Edits to a minibinder against a NIPSNAP domain-containing protein

The target is a NIPSNAP domain-containing protein from Alphaproteobacteria.

Target sequence: MIFDHRTYTAVPNKLQTFLDLYEKEGLPMQRHYLGEPFGFFQSHIGDLFRTVHLWKFDSLADREARRGAMEADPNWTAYRQRVVEASVLTDMRNQILKPVSFFEVK

Starting binder sequence: SGALLRAARAEIERKAAQMEPKYRRYYLSQVRAAEPLIRVALEEDGPMSPEEFERQLVAGIRFVAEAVESRIEIARANQ

Predicted starting complex, target first:
Amino acid sequence: MIFDHRTYTAVPNKLQTFLDLYEKEGLPMQRHYLGEPFGFFQSHIGDLFRTVHLWKFDSLADREARRGAMEADPNWTAYRQRVVEASVLTDMRNQILKPVSFFEVK
Amino acid sequence: SGALLRAARAEIERKAAQMEPKYRRYYLSQVRAAEPLIRVALEEDGPMSPEEFERQLVAGIRFVAEAVESRIEIARANQ
Repeated sequence: MIFDHRTYTAVPNKLQTFLDLYEKEGLPMQRHYLGEPFGFFQSHIGDLFRTVHLWKFDSLADREARRGAMEADPNWTAYRQRVVEASVLTDMRNQILKPVSFFEVK
Repeated sequence: SGALLRAARAEIERKAAQMEPKYRRYYLSQVRAAEPLIRVALEEDGPMSPEEFERQLVAGIRFVAEAVESRIEIARANQ
């Protein structure tokens, strides 16, 4: 199993604007195609204006198949266009993680 | 077979050709640099068939390409 660890950095003071748009329009699409997220967080102390999402997949191929189906949906394309037009993000970083051998993920 | 890998690389080149030169150079440098690292990571995962290895490698390359495209999209939106 693997995890898609995604970090979005928002324009200062626009994180809530991004989160509201995401909750309304992006997240329902992701729940339908990807299932429930493993974790959703926003920055509290330290590096600010960030949100962190964790998505669990069986493999990279599983991720590609499920995200490919979502990305073929015009509602997902429309959501992404709205995020672009809202200009609320300054960066996005992602990485694929795997569990370490000495820790069981529940 | 390698057909999936060749198709993925061709897709990367087509996408890059549609970008402004500064973003094209950035995109290609990031995606090309990632491929050997993805190979190492998949080899460390243990044995798999050549067909499964190719599928996972292509999926990894597309993951990196998607990430770089998203960063470019954000950068262009902020200009």

All structures and binding outcomes here are computed predictions, not measurements.

1. Binder R71, in helix 3, rests against target R93, putting like charges close together. What does R71D do to predicted binding strength?

Result: It decreases. The variant cannot be placed on the target with confidence. Although aspartate would remove the charge repulsion, it may be too short to replace the packing that arginine provides.

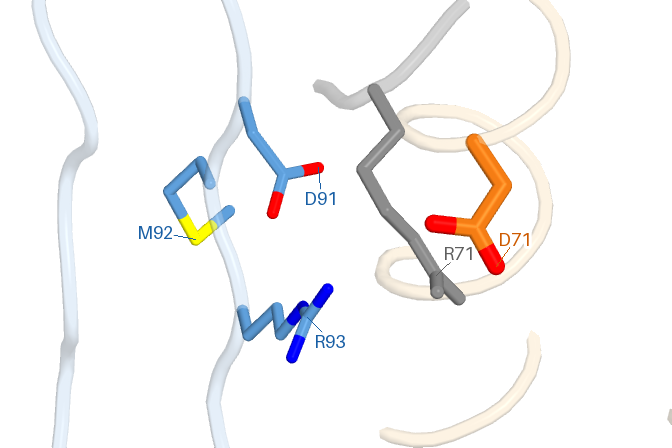
R71D near target D91, M92 and R93, with the old side chain in gray, the new one in orange and target residues in blue. Here and below, any dashes link polar atoms that lie close in one sampled model; the text counts only contacts that most of the models share.

2. Binder R6, in helix 1, has no consistent contact with the target. Is the R6E variant predicted to outperform the running best at binding?

Result: No, they perform alike. The variant's bound position is uncertain, but an unchanged outcome is reasonable for a charge reversal away from the interface.

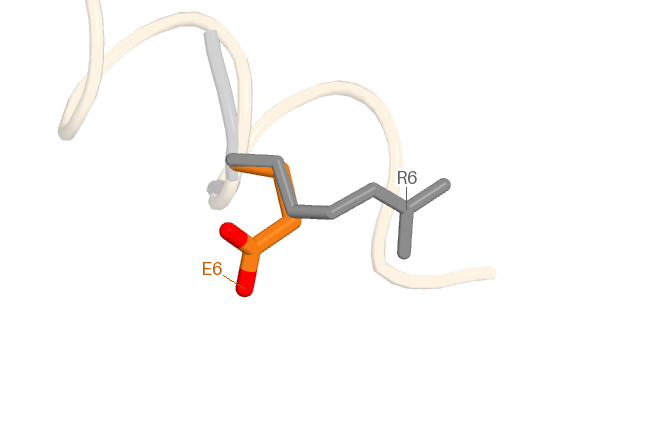
R6E, with no target residue close enough to draw.

3. Binder F63, in helix 3, lies against target R63 and the strand residues N94, Q95 and I96. After F63R, is the binder expected to bind more or less avidly?

Result: Less avidly, it seems, and no reliable bound arrangement emerges. The edit probably gives up the packing of a flat aromatic ring while bringing a positive charge next to target R63.

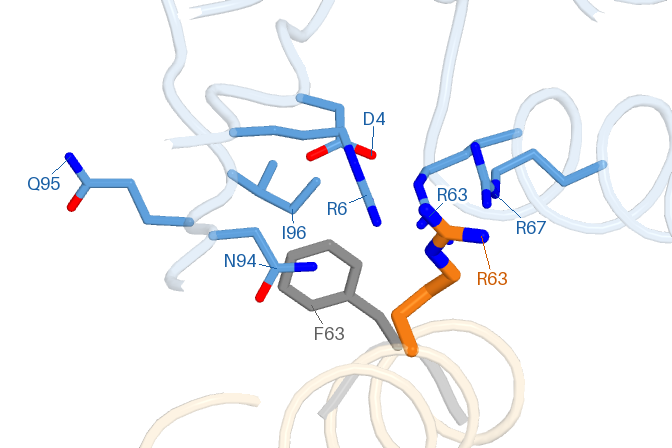
F63R, laid onto the earlier design's pose, with target D4, R6, R63, R67, N94, Q95 and I96.

4. Binder E44, in helix 2, makes no lasting contact with the target. How does E44D affect predicted binding strength?

Result: It is essentially unaffected. The model does not settle on a placement for this variant. The edit keeps the charge and shortens a side chain that apparently contributes little.

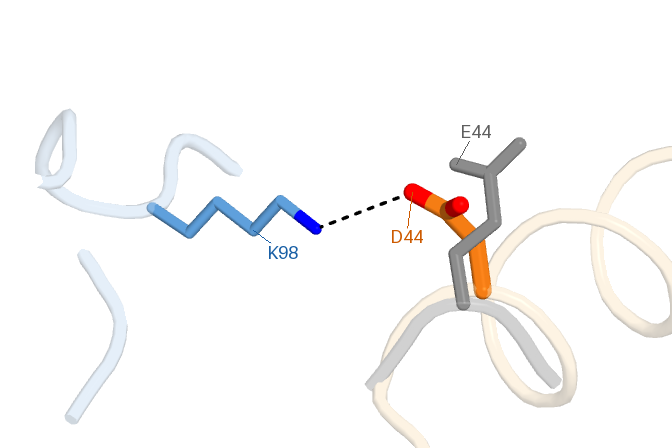
E44D, shown with target K98.

5. Binder E73, in helix 3, leans on V84 in a target helix. Does the E73D variant beat the running best in predicted binding?

Result: No, the two are about level. The aspartate's contacts cannot be read from so uncertain a complex, but the full length of glutamate seems unnecessary here.

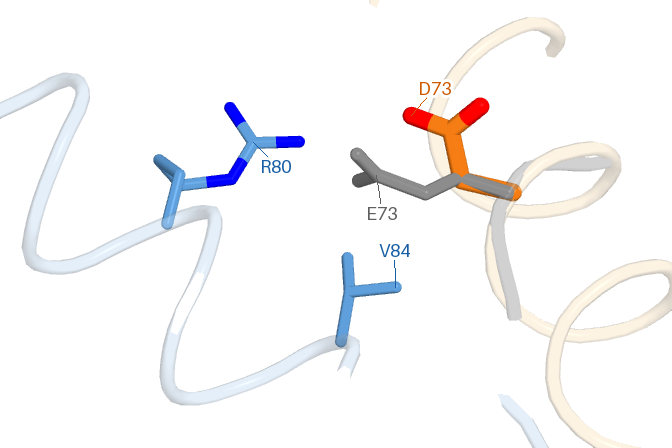
E73D beside target R80 and V84.

6. Binder A67, in helix 3, just grazes target N94. After A67L, is the modelled binding tighter or weaker?

Result: Weaker, it seems. The variant has no well-defined position on the target. A plausible reason is that leucine needs more room than exists between the binder's helix and the target's strand.

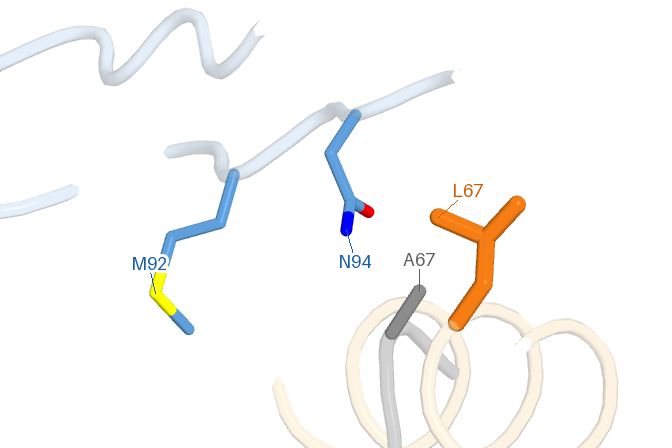
A67L beside target M92 and N94.

7. Binder A17, in helix 1, does not consistently touch the target. What is the impact of A17D on predicted binding strength?

Result: It stays about the same, and the starting design remains the running best. The variant's placement is unreliable, so there is no evidence that the added charge finds a partner.

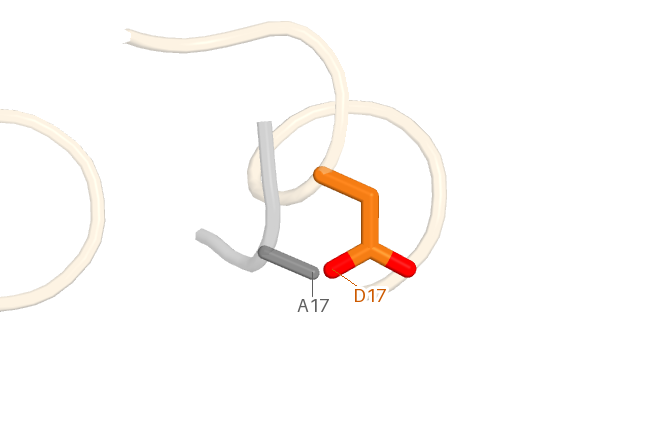
A17D, with no target residue near enough to show.

8. Binder E66, in helix 3, forms salt bridges with target R63 and R67 but also sits near the like charge of target E71. Is the E66R variant expected to outperform the running best at binding?

Result: No, they perform alike. The arginine pairs instead with target E64 and E71, and binder Q56 gains a hydrogen bond to the backbone of target A61. This target helix offers both kinds of charge, so the new pairings may simply offset the lost ones.

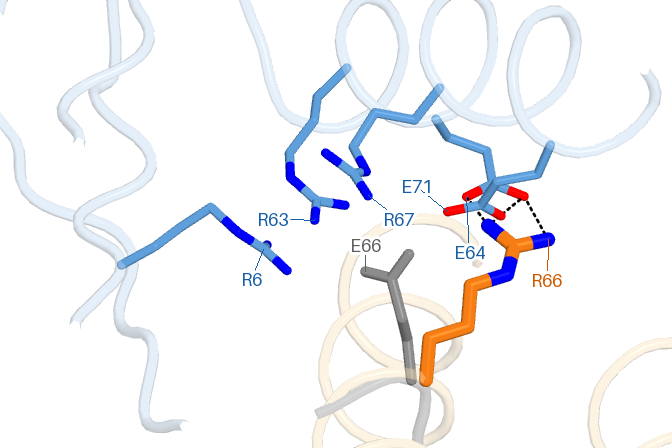
E66R among target R6, R63, E64, R67 and E71.

9. Binder E73 still lies against target V84. After E73V, is the binder predicted to bind more or less avidly?

Result: Apparently neither; binding looks unchanged. Valine only brushes target V84, so no substantial hydrophobic contact forms. Together with E73D, this suggests that the position contributes little in the starting design.

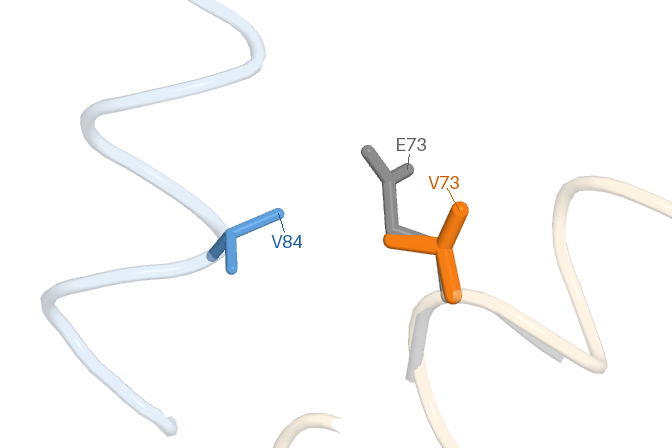
E73V beside target V84.

10. Binder Q56, in helix 3, hydrogen-bonds to the backbone of target L60. What does Q56S do to computed binding strength?

Result: It is about the same. The shorter serine loses the hydrogen bond and only skims target L60, which suggests that the glutamine's bond is worth little.

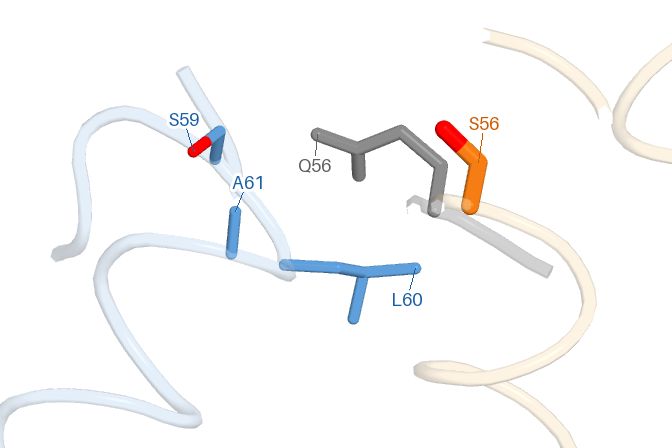
Q56S near target S59, L60 and A61.

11. Binder A67 makes only glancing contact with target N94. Does the A67G variant outperform the running best in predicted binding?

Result: Yes, by a wide margin, and it becomes the running best. Glycine itself only brushes target M92 and N94, but its neighbours on the helix gain contacts. Binder F63 now also lies against target D4 and makes a backbone hydrogen bond with target N94, while binder R71 hydrogen-bonds to the backbone of target M92. Removing the methyl group probably lets the helix settle closer to the strand, outweighing glycine's usual cost to helix stability.

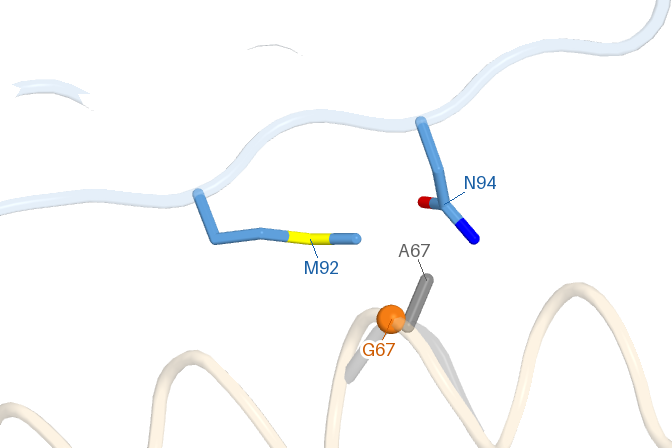
A67G beside target M92 and N94.

12. Binder G67 lightly touches target M92 and N94. After G67N, is the binder expected to bind more or less avidly?

Result: Far less avidly, it seems, and the model no longer places it with confidence. Asparagine is polar and leucine is hydrophobic, yet both do poorly here, which points to size as the likely problem. Glycine stays.

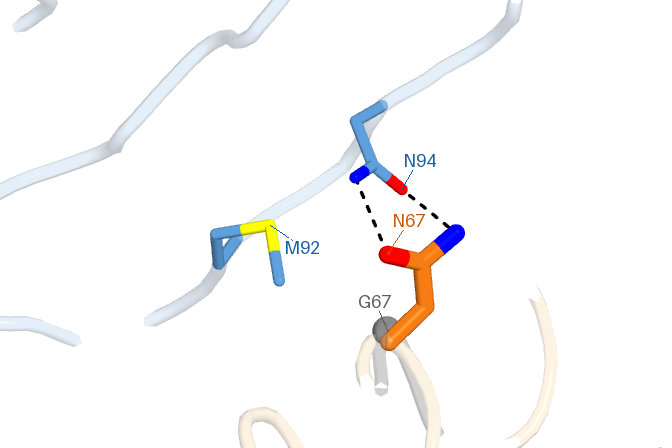
G67N beside target M92 and N94.

13. Binder A17 has no regular target contact in the running best, which now carries A67G. How does A17D affect predicted binding strength in this setting?

Result: It increases, and A17D joins A67G in the running best. The aspartate has no regular partner on the target either, so the contacts do not explain the gain. The same edit is neutral in trial 7, so any benefit may depend on the rest of the design.

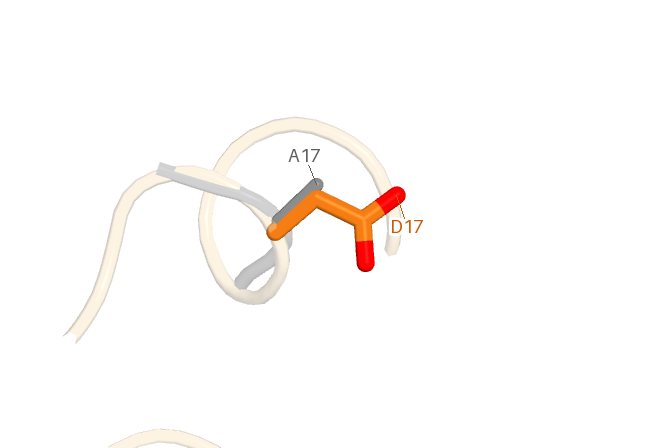
A17D, with no target residue within drawing distance.

14. Binder Q56 retains its hydrogen bond to the backbone of target L60. Is the Q56L variant predicted to bind better than the running best?

Result: No, they are about equal. Leucine's side chain cannot form that bond and rests against target A61 instead, probably trading one modest interaction for another.

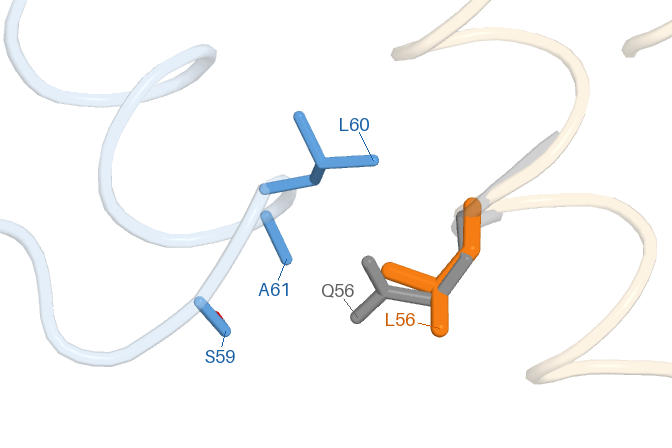
Q56L near target S59, L60 and A61.

15. Binder Q56 reaches the backbone of target L60 where a loop leads into a helix. After Q56E, is the modelled binding tighter or weaker?

Result: Tighter, it seems, and the edit is carried forward. Glutamate hydrogen-bonds to target S59 and to the backbone of target L60 and A61, and also lies against L60. The first turn of a helix exposes backbone NH groups and carries a partial positive charge. That likely suits a carboxylate better than neutral glutamine, serine or leucine.

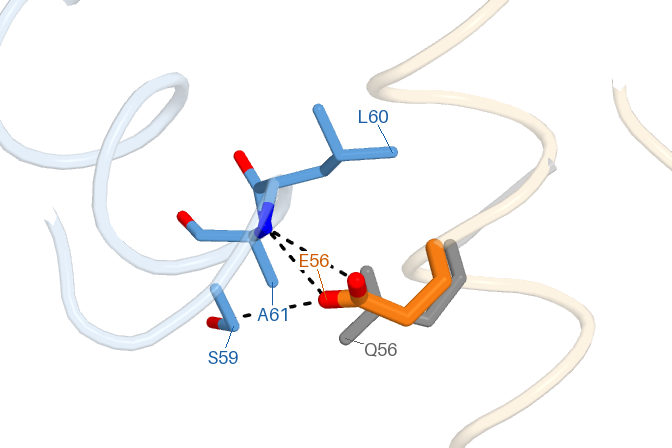
Q56E near target S59, L60 and A61.

16. Binder F63 sits among target D4, R63, N94, Q95 and I96, with a backbone hydrogen bond to N94. What is the impact of F63L on predicted binding strength?

Result: It decreases sharply, so phenylalanine stays. Leucine keeps contact with target R63 and I96 but loses D4, N94 and Q95, along with the hydrogen bond. Hydrophobicity alone appears insufficient, as the site seems to need the ring's reach and flat shape.

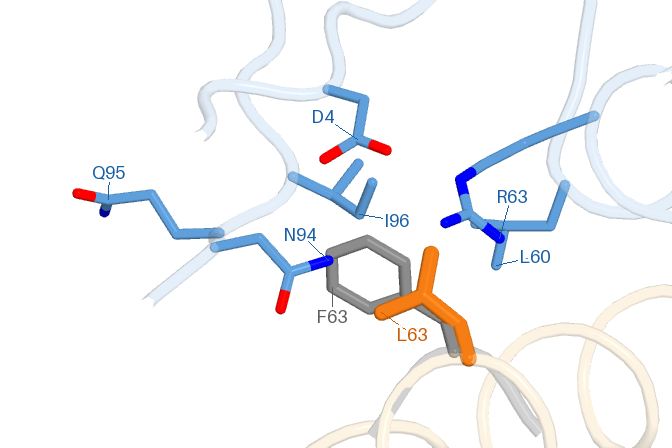
F63L among target D4, L60, R63, N94, Q95 and I96.

The best design overall carries A17D, Q56E and A67G. It is predicted to bind far better than the starting design, and its interface is modelled with confidence.

Final binder sequence: SGALLRAARAEIERKADQMEPKYRRYYLSQVRAAEPLIRVALEEDGPMSPEEFERELVAGIRFVAEGVESRIEIARANQ

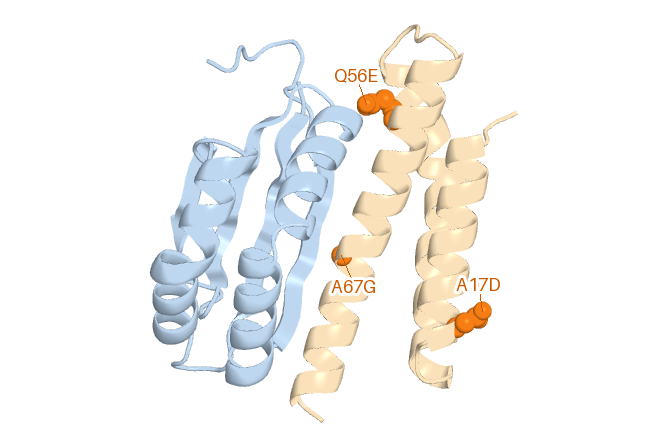
The whole final complex, with the target in pale blue, the binder in pale orange and the side chains that differ from the start as orange spheres.

The predictions favor a binder whose helix 3 lies close along the target strand from T90 to I96. They prefer phenylalanine at binder position 63, spanning that strand and target D4 and R63, and glycine at position 67, where there appears to be almost no room. At binder position 56 they favor glutamate, which accepts hydrogen bonds around target S59, L60 and A61. At binder position 71, arginine fares better than aspartate despite the nearby like charge, and in the final model it rests on target M92 and R93.

Other interface positions look more tolerant. In the final model, binder E66 forms salt bridges with target R6, R63 and R67, and binder E73 with target R80, though edits at both positions are neutral in the starting design. Away from the interface, the gain from binder D17 is unexplained and offers no general rule.

Several contacts go untested by any edit. Binder D45 and R62 pair with target K98 and E64, respectively, and binder A59 sits against target L60 and E64. Binder S70 touches target M92, binder I74 covers target L89 through M92, and binder N78 hydrogen-bonds to the backbone of target L89.

The predictions argue against leucine or arginine at binder position 63, against larger side chains in place of glycine at 67, and against shortening binder R71 to aspartate just to match the charge of target R93.